# Substitutions in a helical minibinder against a putative tRNA methyltransferase

The binder covered a surface of helices and loops on the putative tRNA (cytidine(34)-2'-O)-methyltransferase from a Planctomycetota bacterium, where isoleucine, proline and tyrosine side chains lay among polar and charged groups. All structures were modelled, so every effect on binding should be read as a prediction, not a measurement.

Target sequence: MHLVLVHPEIPNNTGCIGRLAVGLGLPLHLVQPIGFSLEDKYLKRAGLDYWSKVDLRLHENWSACLKSLGATTERLHFFTARGGTSLFDVGFSKDAILVFGGESQGLPAEILDAFPSQRVRIPIKNEIRSLNIADAVCLAAYTALVSAEMPLP

Starting binder, 71 residues: RSEEVERFLEELKRIMDEAVEDFDPDDPDIEQALFDRLKDVYKEQAPDDDEEYRQAFLEAFRYGMDRLDER

Computed backbone of the complex, before any changes:
């Protein structure tokens, strides 16, 4: 199972997700452009003692990420508020690739439009527009691990 | 960088100065709150797909985080 952040912009959120990825034993993929340096003090602070332990994989662009993973359509899951299957109705496999967008604009429309059947929605009340990305990744990763019947740490 | 982009950056920095004083320093989501404050202005005022405006937005956000960290 893989976690992918496409164009992350807030170093604090990425640092928290890195800590989660270490705790779950999952690779973390970042797709450039990224809104901060990987040496960013706020990134490292949010990652605590664990950022250096992240199985970090950088990709120049989305196409490079797909090629590196040998990704098939069925493995890809794109988290978006713009429609899609409810998170709790998705059947995740052990080799699932969980894909999240940046904080300002979410996933690029060209990525979502290329895989319209693979969009996943996290159900929330209309009281808020969206979850913080670190919270969304945490919820999605645990749901997917349980659905895939993977051993929890 | 153009004079227009410089004015945009200075406006965003002024917004960050105000937000740092107004926001609860103990808010666990303060970085996201600062980001969202700028995002609304950025989406309203910046031209689509303008790299100079995007860099100014990210620079202003960094400025706000640094102001918060120095308190």
């Amino acid at each position: 199972m893989h976690l992918v952040l496409v164009h992350p912009e807030i170093p604090n959120n990425t640092g928290c997700i890195g800590r989660l990825a270490v705790g779950l034993g999952l690779p973390l993929h970042l797709v450039q452009p990224i809104g901060f340096s990987l040496e960013d003090k706020y990134l490292k602070r949010a990652g605590l003692d664990y950022w250096s332990k992240v199985d970090l994989r950088l990709h120049e662009n989305w196409s490079a990420c797909l090629k590196s993973l040998g990704a098939t359509t069925e493995r890809l899951h794109f988290f978006t508020a713009r429609g899609g299957t409810s998170l709790f109705d998705v059947g995740f496999s052990k080799d699932a690739i969980l894909v999240f967008g940046g904080e300002s604009q979410g996933l690029p429309a060209e990525i979502l439009d290329a895989f319209p059947s693979q969009r996943v929605r996290i159900p929330i009340k209309n009281e808020i527009r969206s979850l913080n990305i670190a919270d969304a990744v945490c919820l999605a990763a645990y749901t997917a691990l349980v659905s895939a019947e993977m051993p929890l740490p | 960088r153009s004079e227009e982009v410089e004015r945009f950056l200075e406006e965003l920095k002024r917004i960050m100065d105000e937000a740092v004083e107004d926001f609860d320093p103990d808010d666990p989501d303060i970085e996201q709150a600062l980001f969202d404050r700028l995002k609304d202005v950025y989406k309203e005022q910046a031209p689509d797909d303008d790299e100079e405006y995007r860099q100014a937005f990210l620079e202003a956000f960094r400025y706000g985080m640094d102001r918060l960290d120095e308190r």

Each mutant was made from, and compared with, the template, meaning the best design up to that point. All substitutions were in the binder.

## Asp69→Ala

Asp69, in helix 3, formed salt bridges with target Lys41 and Arg45 and rested against target Tyr42. With alanine, predicted binding was reduced. Only a marginal contact with the tyrosine remained, suggesting that the carboxylate was useful opposite this basic patch.

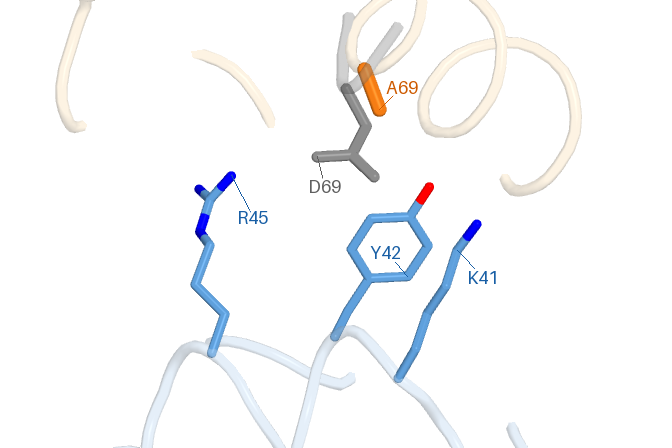
Asp69→Ala is shown with the old side chain in gray, the new one in orange and target Lys41, Tyr42 and Arg45 in blue. Dashes in these pictures mark polar contacts in a single prediction; a bond that most other predictions lack is treated as absent in the text.

## Asp22→Arg + Glu31→Gln

Asp22, in helix 1, had no stable target contact, whereas Glu31, in helix 2, packed against and hydrogen-bonded to target Asn12. Predicted affinity increased, and the double mutant became the template. Gln31 bonded to the backbone of target Asn12, while Arg22 found no partner. Binder Arg54 and Leu58 gained packing against target Pro33 and Gly35, respectively. The neutral amide or the less negative overall charge may have helped, but neither substitution was tested alone.

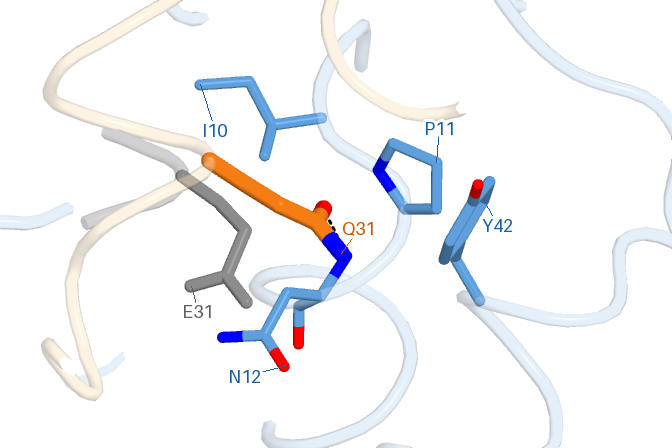
Glu31→Gln is shown with target Ile10, Pro11, Asn12 and Tyr42.

## Gln32→Trp + Phe61→Tyr

Gln32, in helix 2, hydrogen-bonded to target Asn13 and Asn132, and Phe61, in helix 3, lay against target Ile10. The modelled interface deteriorated sharply. Trp32 packed against target Asn132 without either bond, while Tyr61 kept its packing and bonded to target Asn12. Binder Gln31 lost its backbone bond and binder Phe35 part of its packing. New polar contacts elsewhere, including salt bridges to target Glu9 and Arg129, apparently could not offset the disturbance along helix 2.

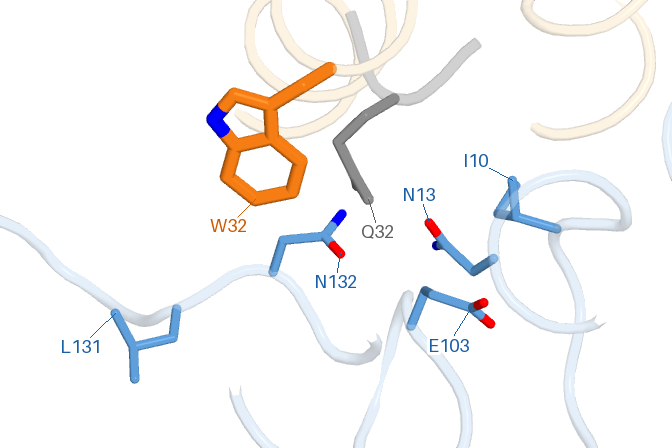
Gln32→Trp is shown with target Ile10, Asn13, Glu103, Leu131 and Asn132.

## Phe57→Pro

Phe57, in helix 3, only grazed target Glu9. Proline was predicted to be highly damaging. The mutant could not be placed reliably on the target, possibly because proline, which lacks a backbone amide hydrogen, disrupted the helix.

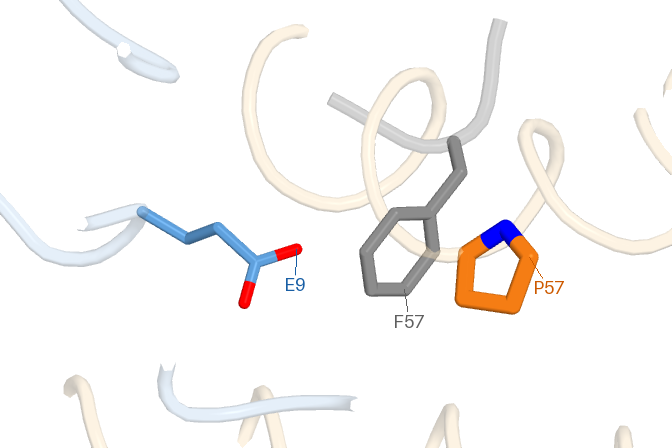
Phe57→Pro is shown with target Glu9.

## Arg54→Tyr

Arg54, in helix 3, leaned on target Pro33. Tyrosine improved the modelled interface and was carried forward. It hydrogen-bonded to target Glu9, although binder Leu58 lost its packing against target Glu9 and Gly35. The rigid ring probably held its hydroxyl in a good position to meet the acidic loop residue.

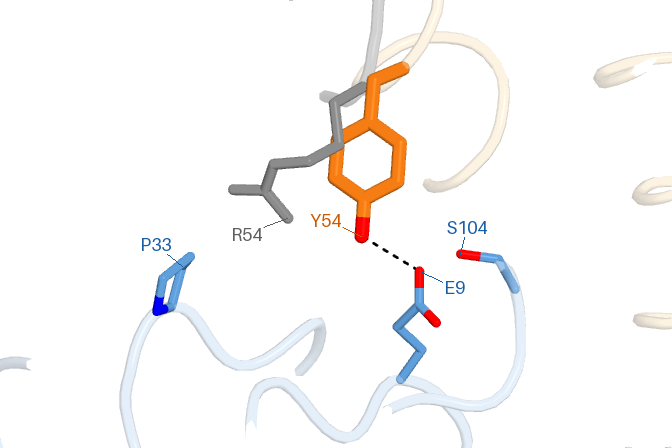
Arg54→Tyr is shown with target Glu9, Pro33 and Ser104.

## Arg62→Asn + Asp66→Glu

In helix 3, Arg62 formed a salt bridge with target Asp40, and Asp66 made hydrogen bonds to target Tyr42, including through backbone. Predicted affinity decreased greatly. Asn62 merely brushed target Gly35, Glu66 held no lasting contact, and binder Met65 came away from target Pro11. Both the lost charge pair and the extra length of glutamate may have contributed.

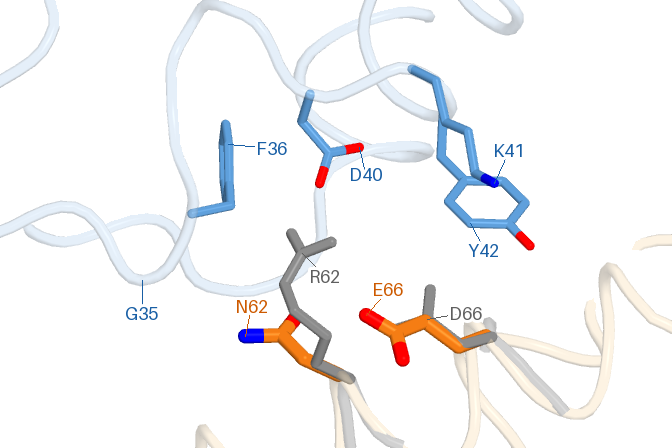
Arg62→Asn + Asp66→Glu is shown with target Gly35, Phe36, Asp40, Lys41 and Tyr42.

## Phe57→Arg + Leu58→Asn

These helix 3 neighbours made only glancing contacts, Phe57 with target Glu9 and Ser104, and Leu58 with target Glu9 and Gly35. Predicted binding was strongly reduced. Arg57 formed a salt bridge with target Glu9 and Asn58 packed against target Gly35, but binder Gln31 and Gln32 lost their hydrogen bonds, and binder Arg62 approached the like charge of target Lys41. The original hydrophobic residues may have supported the arrangement of the binder's helices.

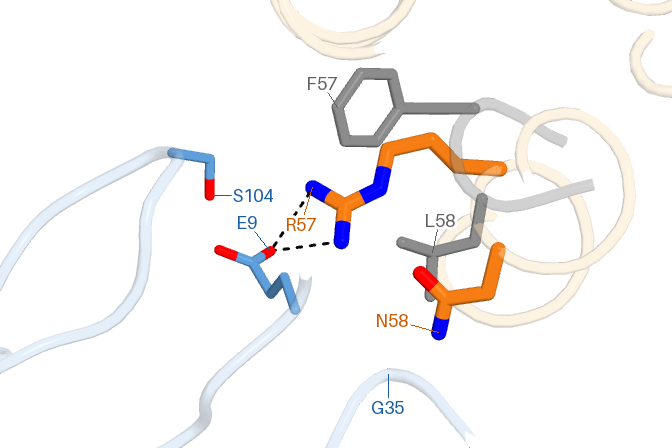
Phe57→Arg + Leu58→Asn is shown with target Glu9, Gly35 and Ser104.

## Phe35→Ile

Phe35, in helix 2, nestled against target Glu9, Ile10, Glu103 and Ser104. With isoleucine, the modelled interface deteriorated markedly. Ile35 reached only target Glu9 and Ile10, and binder Gln32 and Lys39 lost their hydrogen bonds. The smaller, β-branched side chain seemed unable to replace a flat ring spanning both target loops.

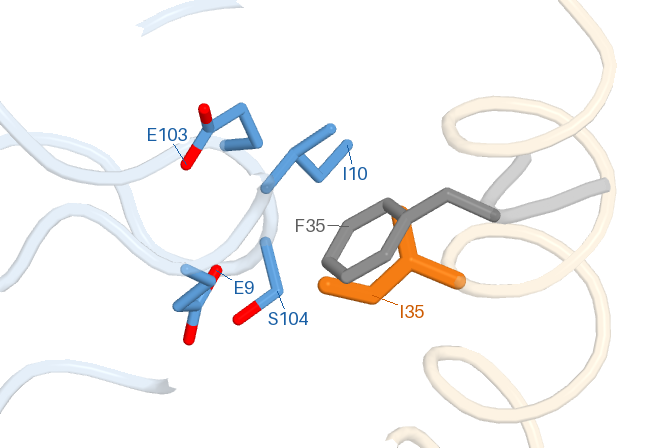
Phe35→Ile is shown with target Glu9, Ile10, Glu103 and Ser104.

## Leu68→Ile

Leu68, near the end of helix 3, had no persistent contact with the target. Isoleucine was predicted to be advantageous and entered the template. It did not engage the target either, so the contacts did not explain the gain.

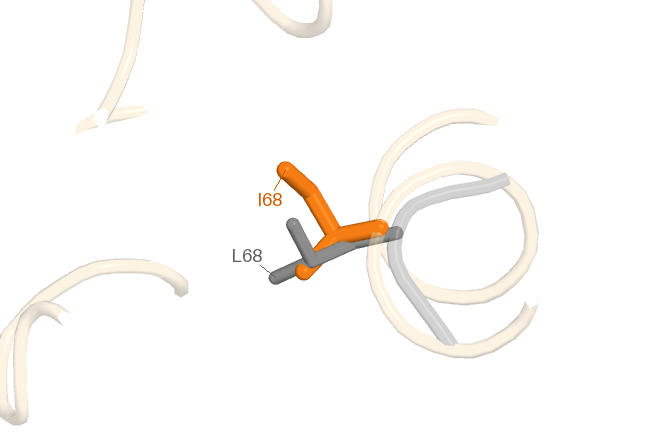
Leu68→Ile is shown with no target residue close enough to draw.

## Val5→Ala

Val5, in helix 1, lay outside the interface. Predicted binding was essentially unchanged, and the template kept valine. Ala5 also stayed clear of the target, which probably accounted for the lack of effect.

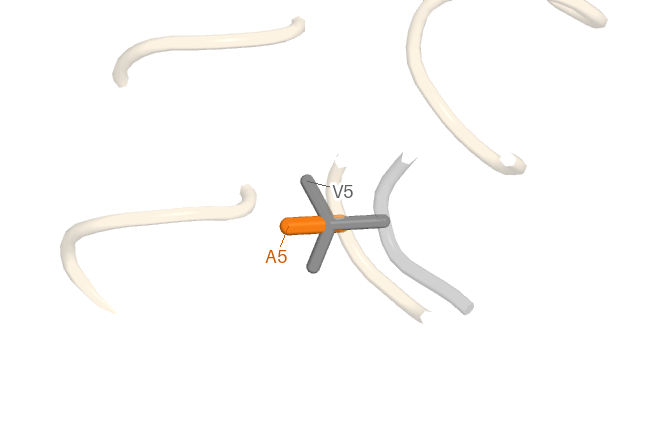
Val5→Ala is shown with no target residue nearby.

## Tyr54→Phe + Phe61→Tyr

Tyr54 hydrogen-bonded to target Glu9, and Phe61 packed against target Ile10. Together, the substitutions were predicted to be severely damaging. No dependable model of the complex emerged. Losing a bonding hydroxyl, adding one beside a hydrophobic residue, or both could have been responsible.

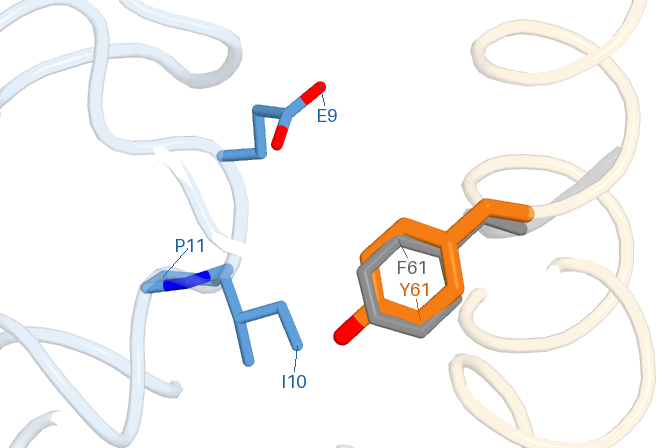
Phe61→Tyr is shown with target Glu9, Ile10 and Pro11.

## Ile30→Val

Ile30, in helix 2, made no sustained target contact. Valine was predicted to be tolerated, with no clear gain, and was not adopted. Val30 remained off the interface, and binder Gln31 lost a packing contact with target Ile10 that was apparently of little importance.

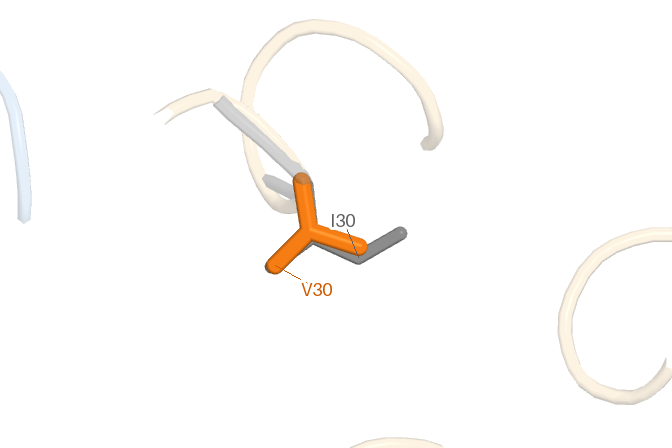
Ile30→Val is shown with no target residue within drawing range.

## Gln31→Tyr + Asp66→Ala

Gln31 lay against target Ile10 and Asn12 and bonded to the latter's backbone, while Asp66 hydrogen-bonded to target Tyr42. Predicted affinity decreased steeply. Tyr31 packed against target Asn12 and Tyr42 without the backbone bond, and Ala66 scarcely reached that tyrosine, which now bonded to binder Asp69. Lost hydrogen bonding at either position was a plausible cause.

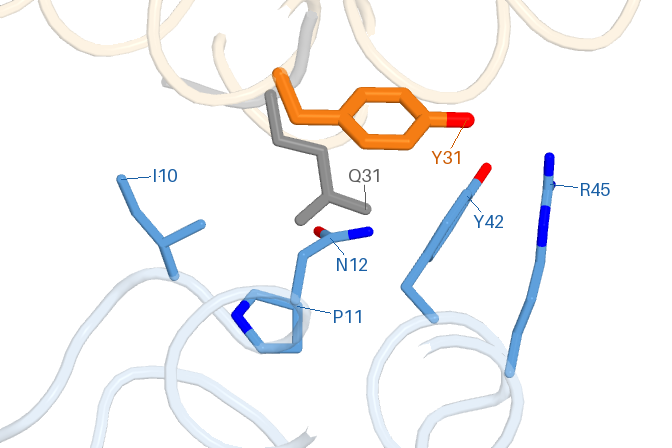
Gln31→Tyr is shown with target Ile10, Pro11, Asn12, Tyr42 and Arg45.

## Lys43→Ala

Lys43, in helix 2, hydrogen-bonded to the backbone of target Ser104. Alanine left predicted binding about unchanged, and lysine stayed in the template. The bond disappeared, implying that it was worth little, as is common for a flexible lysine that competes with water.

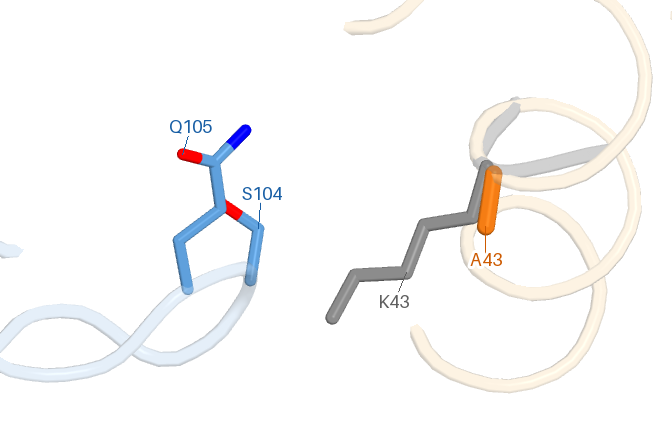
Lys43→Ala is shown with target Ser104 and Gln105.

## Asp66→Ser

Asp66, a hydrogen-bond partner of target Tyr42, was here replaced alone. Predicted binding was greatly reduced. Ser66 only skimmed the tyrosine, which bonded to binder Asp69 instead, and binder Arg62 lost its salt bridge with target Asp40. Since glutamate and alanine had also failed to hold the tyrosine, both the length and the carboxylate of aspartate appeared to matter.

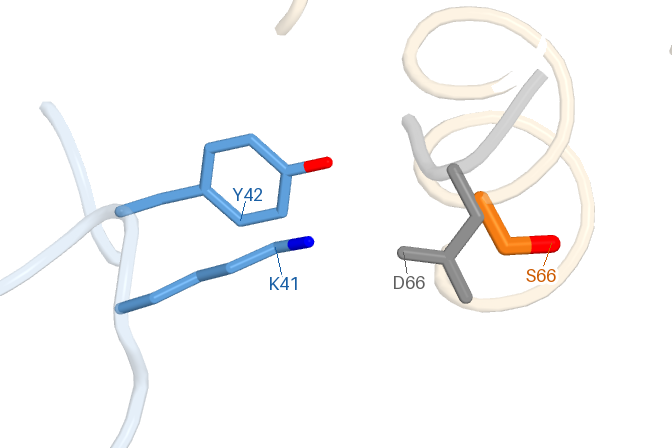
Asp66→Ser is shown with target Lys41 and Tyr42.

## Met65→Val

Met65, in helix 3, packed against target Pro11 and Tyr42 and made a backbone hydrogen bond with the latter. Valine caused the modelled interface to deteriorate substantially. It kept the tyrosine contacts but missed target Pro11. Binder Asp66 also lost its backbone bond, and binder Gln31 its packing against target Ile10. Valine was probably too short to bridge the proline and tyrosine.

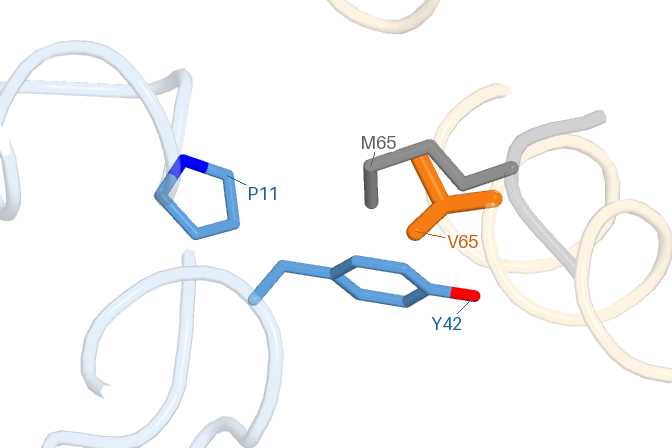
Met65→Val is shown with target Pro11 and Tyr42.

## Lys43→Glu + Arg62→Ser

Lys43 bonded to the backbone of target Ser104, and Arg62 paired with target Asp40. The combination was predicted to be very damaging. Glu43 hardly touched target Ser104, whose backbone now bonded to binder Lys39, and Ser62 had no stable partner. Because alanine had been tolerated at binder position 43, the lost salt bridge was the likelier cause, although harm from the new glutamate could not be excluded.

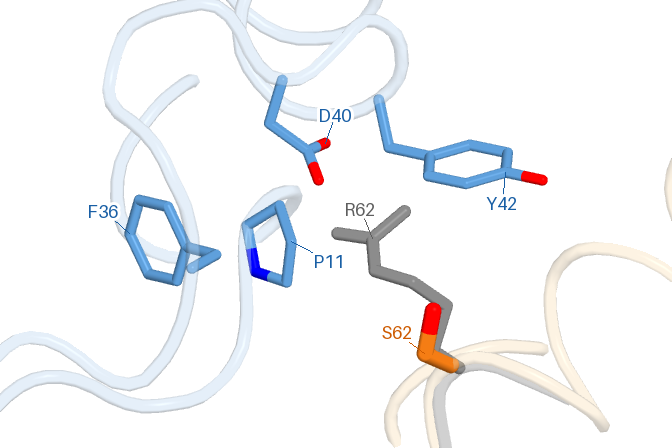
Arg62→Ser is shown with target Pro11, Phe36, Asp40 and Tyr42.

## Phe35→Leu + Asp66→Ser

Phe35 contacted target Glu9, Ile10, Glu103 and Ser104, and Asp66 bonded to target Tyr42. A large decrease in predicted affinity followed. Leu35 reached the same residues as the ring, but Ser66 lost hold of the target. Binder Gln31 gained contacts, whereas binder Gln32 and Lys39 lost their hydrogen bonds, as they had with Ile35. Asp66→Ser alone had been very damaging in the models, so the effect of leucine remained uncertain.

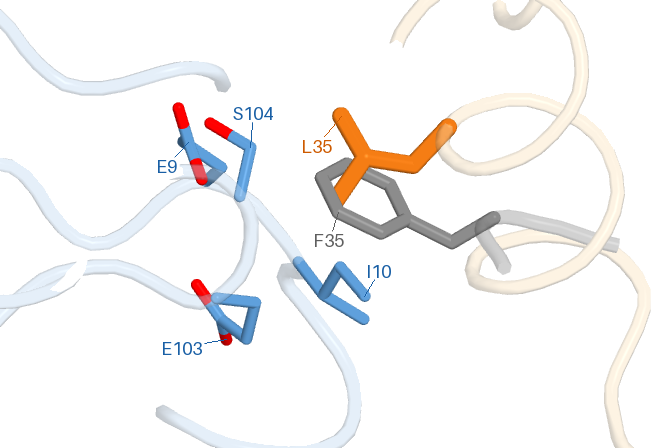
Phe35→Leu is shown with target Glu9, Ile10, Glu103 and Ser104.

## Asp22→Arg + Glu31→Gln + Arg54→Tyr + Leu68→Ile

The best design overall carried these four substitutions. Its predicted binding was greatly improved over the start, and its interface was modelled with confidence.

Final sequence: RSEEVERFLEELKRIMDEAVERFDPDDPDIQQALFDRLKDVYKEQAPDDDEEYYQAFLEAFRYGMDRIDER

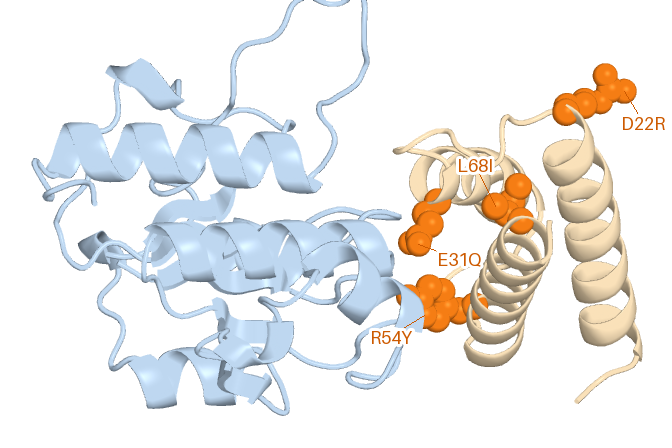
The whole final complex is shown with the target in pale blue, the binder in pale orange and the side chains that differ from the start as orange spheres.

## What the predictions favored

Binder helices 2 and 3 carried the interface. On helix 2, the predictions favored an aromatic ring at position 35, spanning the target loops that held Ile10 and Ser104. The best design also had glutamine amides at 31 and 32 facing the target's asparagines, and Lys39 bonding to the backbone of target Glu103, although none of these was tested alone.

On helix 3, they favored tyrosine at 54 for target Glu9, a long hydrophobic methionine at 65 across target Pro11 and Tyr42, a short carboxylate at 66 for that same tyrosine, and an acid at 69 opposite target Lys41 and Arg45. Double mutants supported, less directly, keeping phenylalanine at 61 against target Ile10 and arginine at 62 opposite target Asp40. Isoleucine at 68 was favored for no evident reason, while binder positions 5, 30 and 43 tolerated smaller residues.

The predictions argued against proline within helix 3, polar residues at 57 and 58 together, and shorter side chains at 35, 65 or 66. Bulky aromatics at 31 or 32 and tyrosine at 61 appeared only in pairs with much lower predicted affinity. New contacts did not make up for disrupting the hydrogen bonds to the target's asparagines or its Tyr42.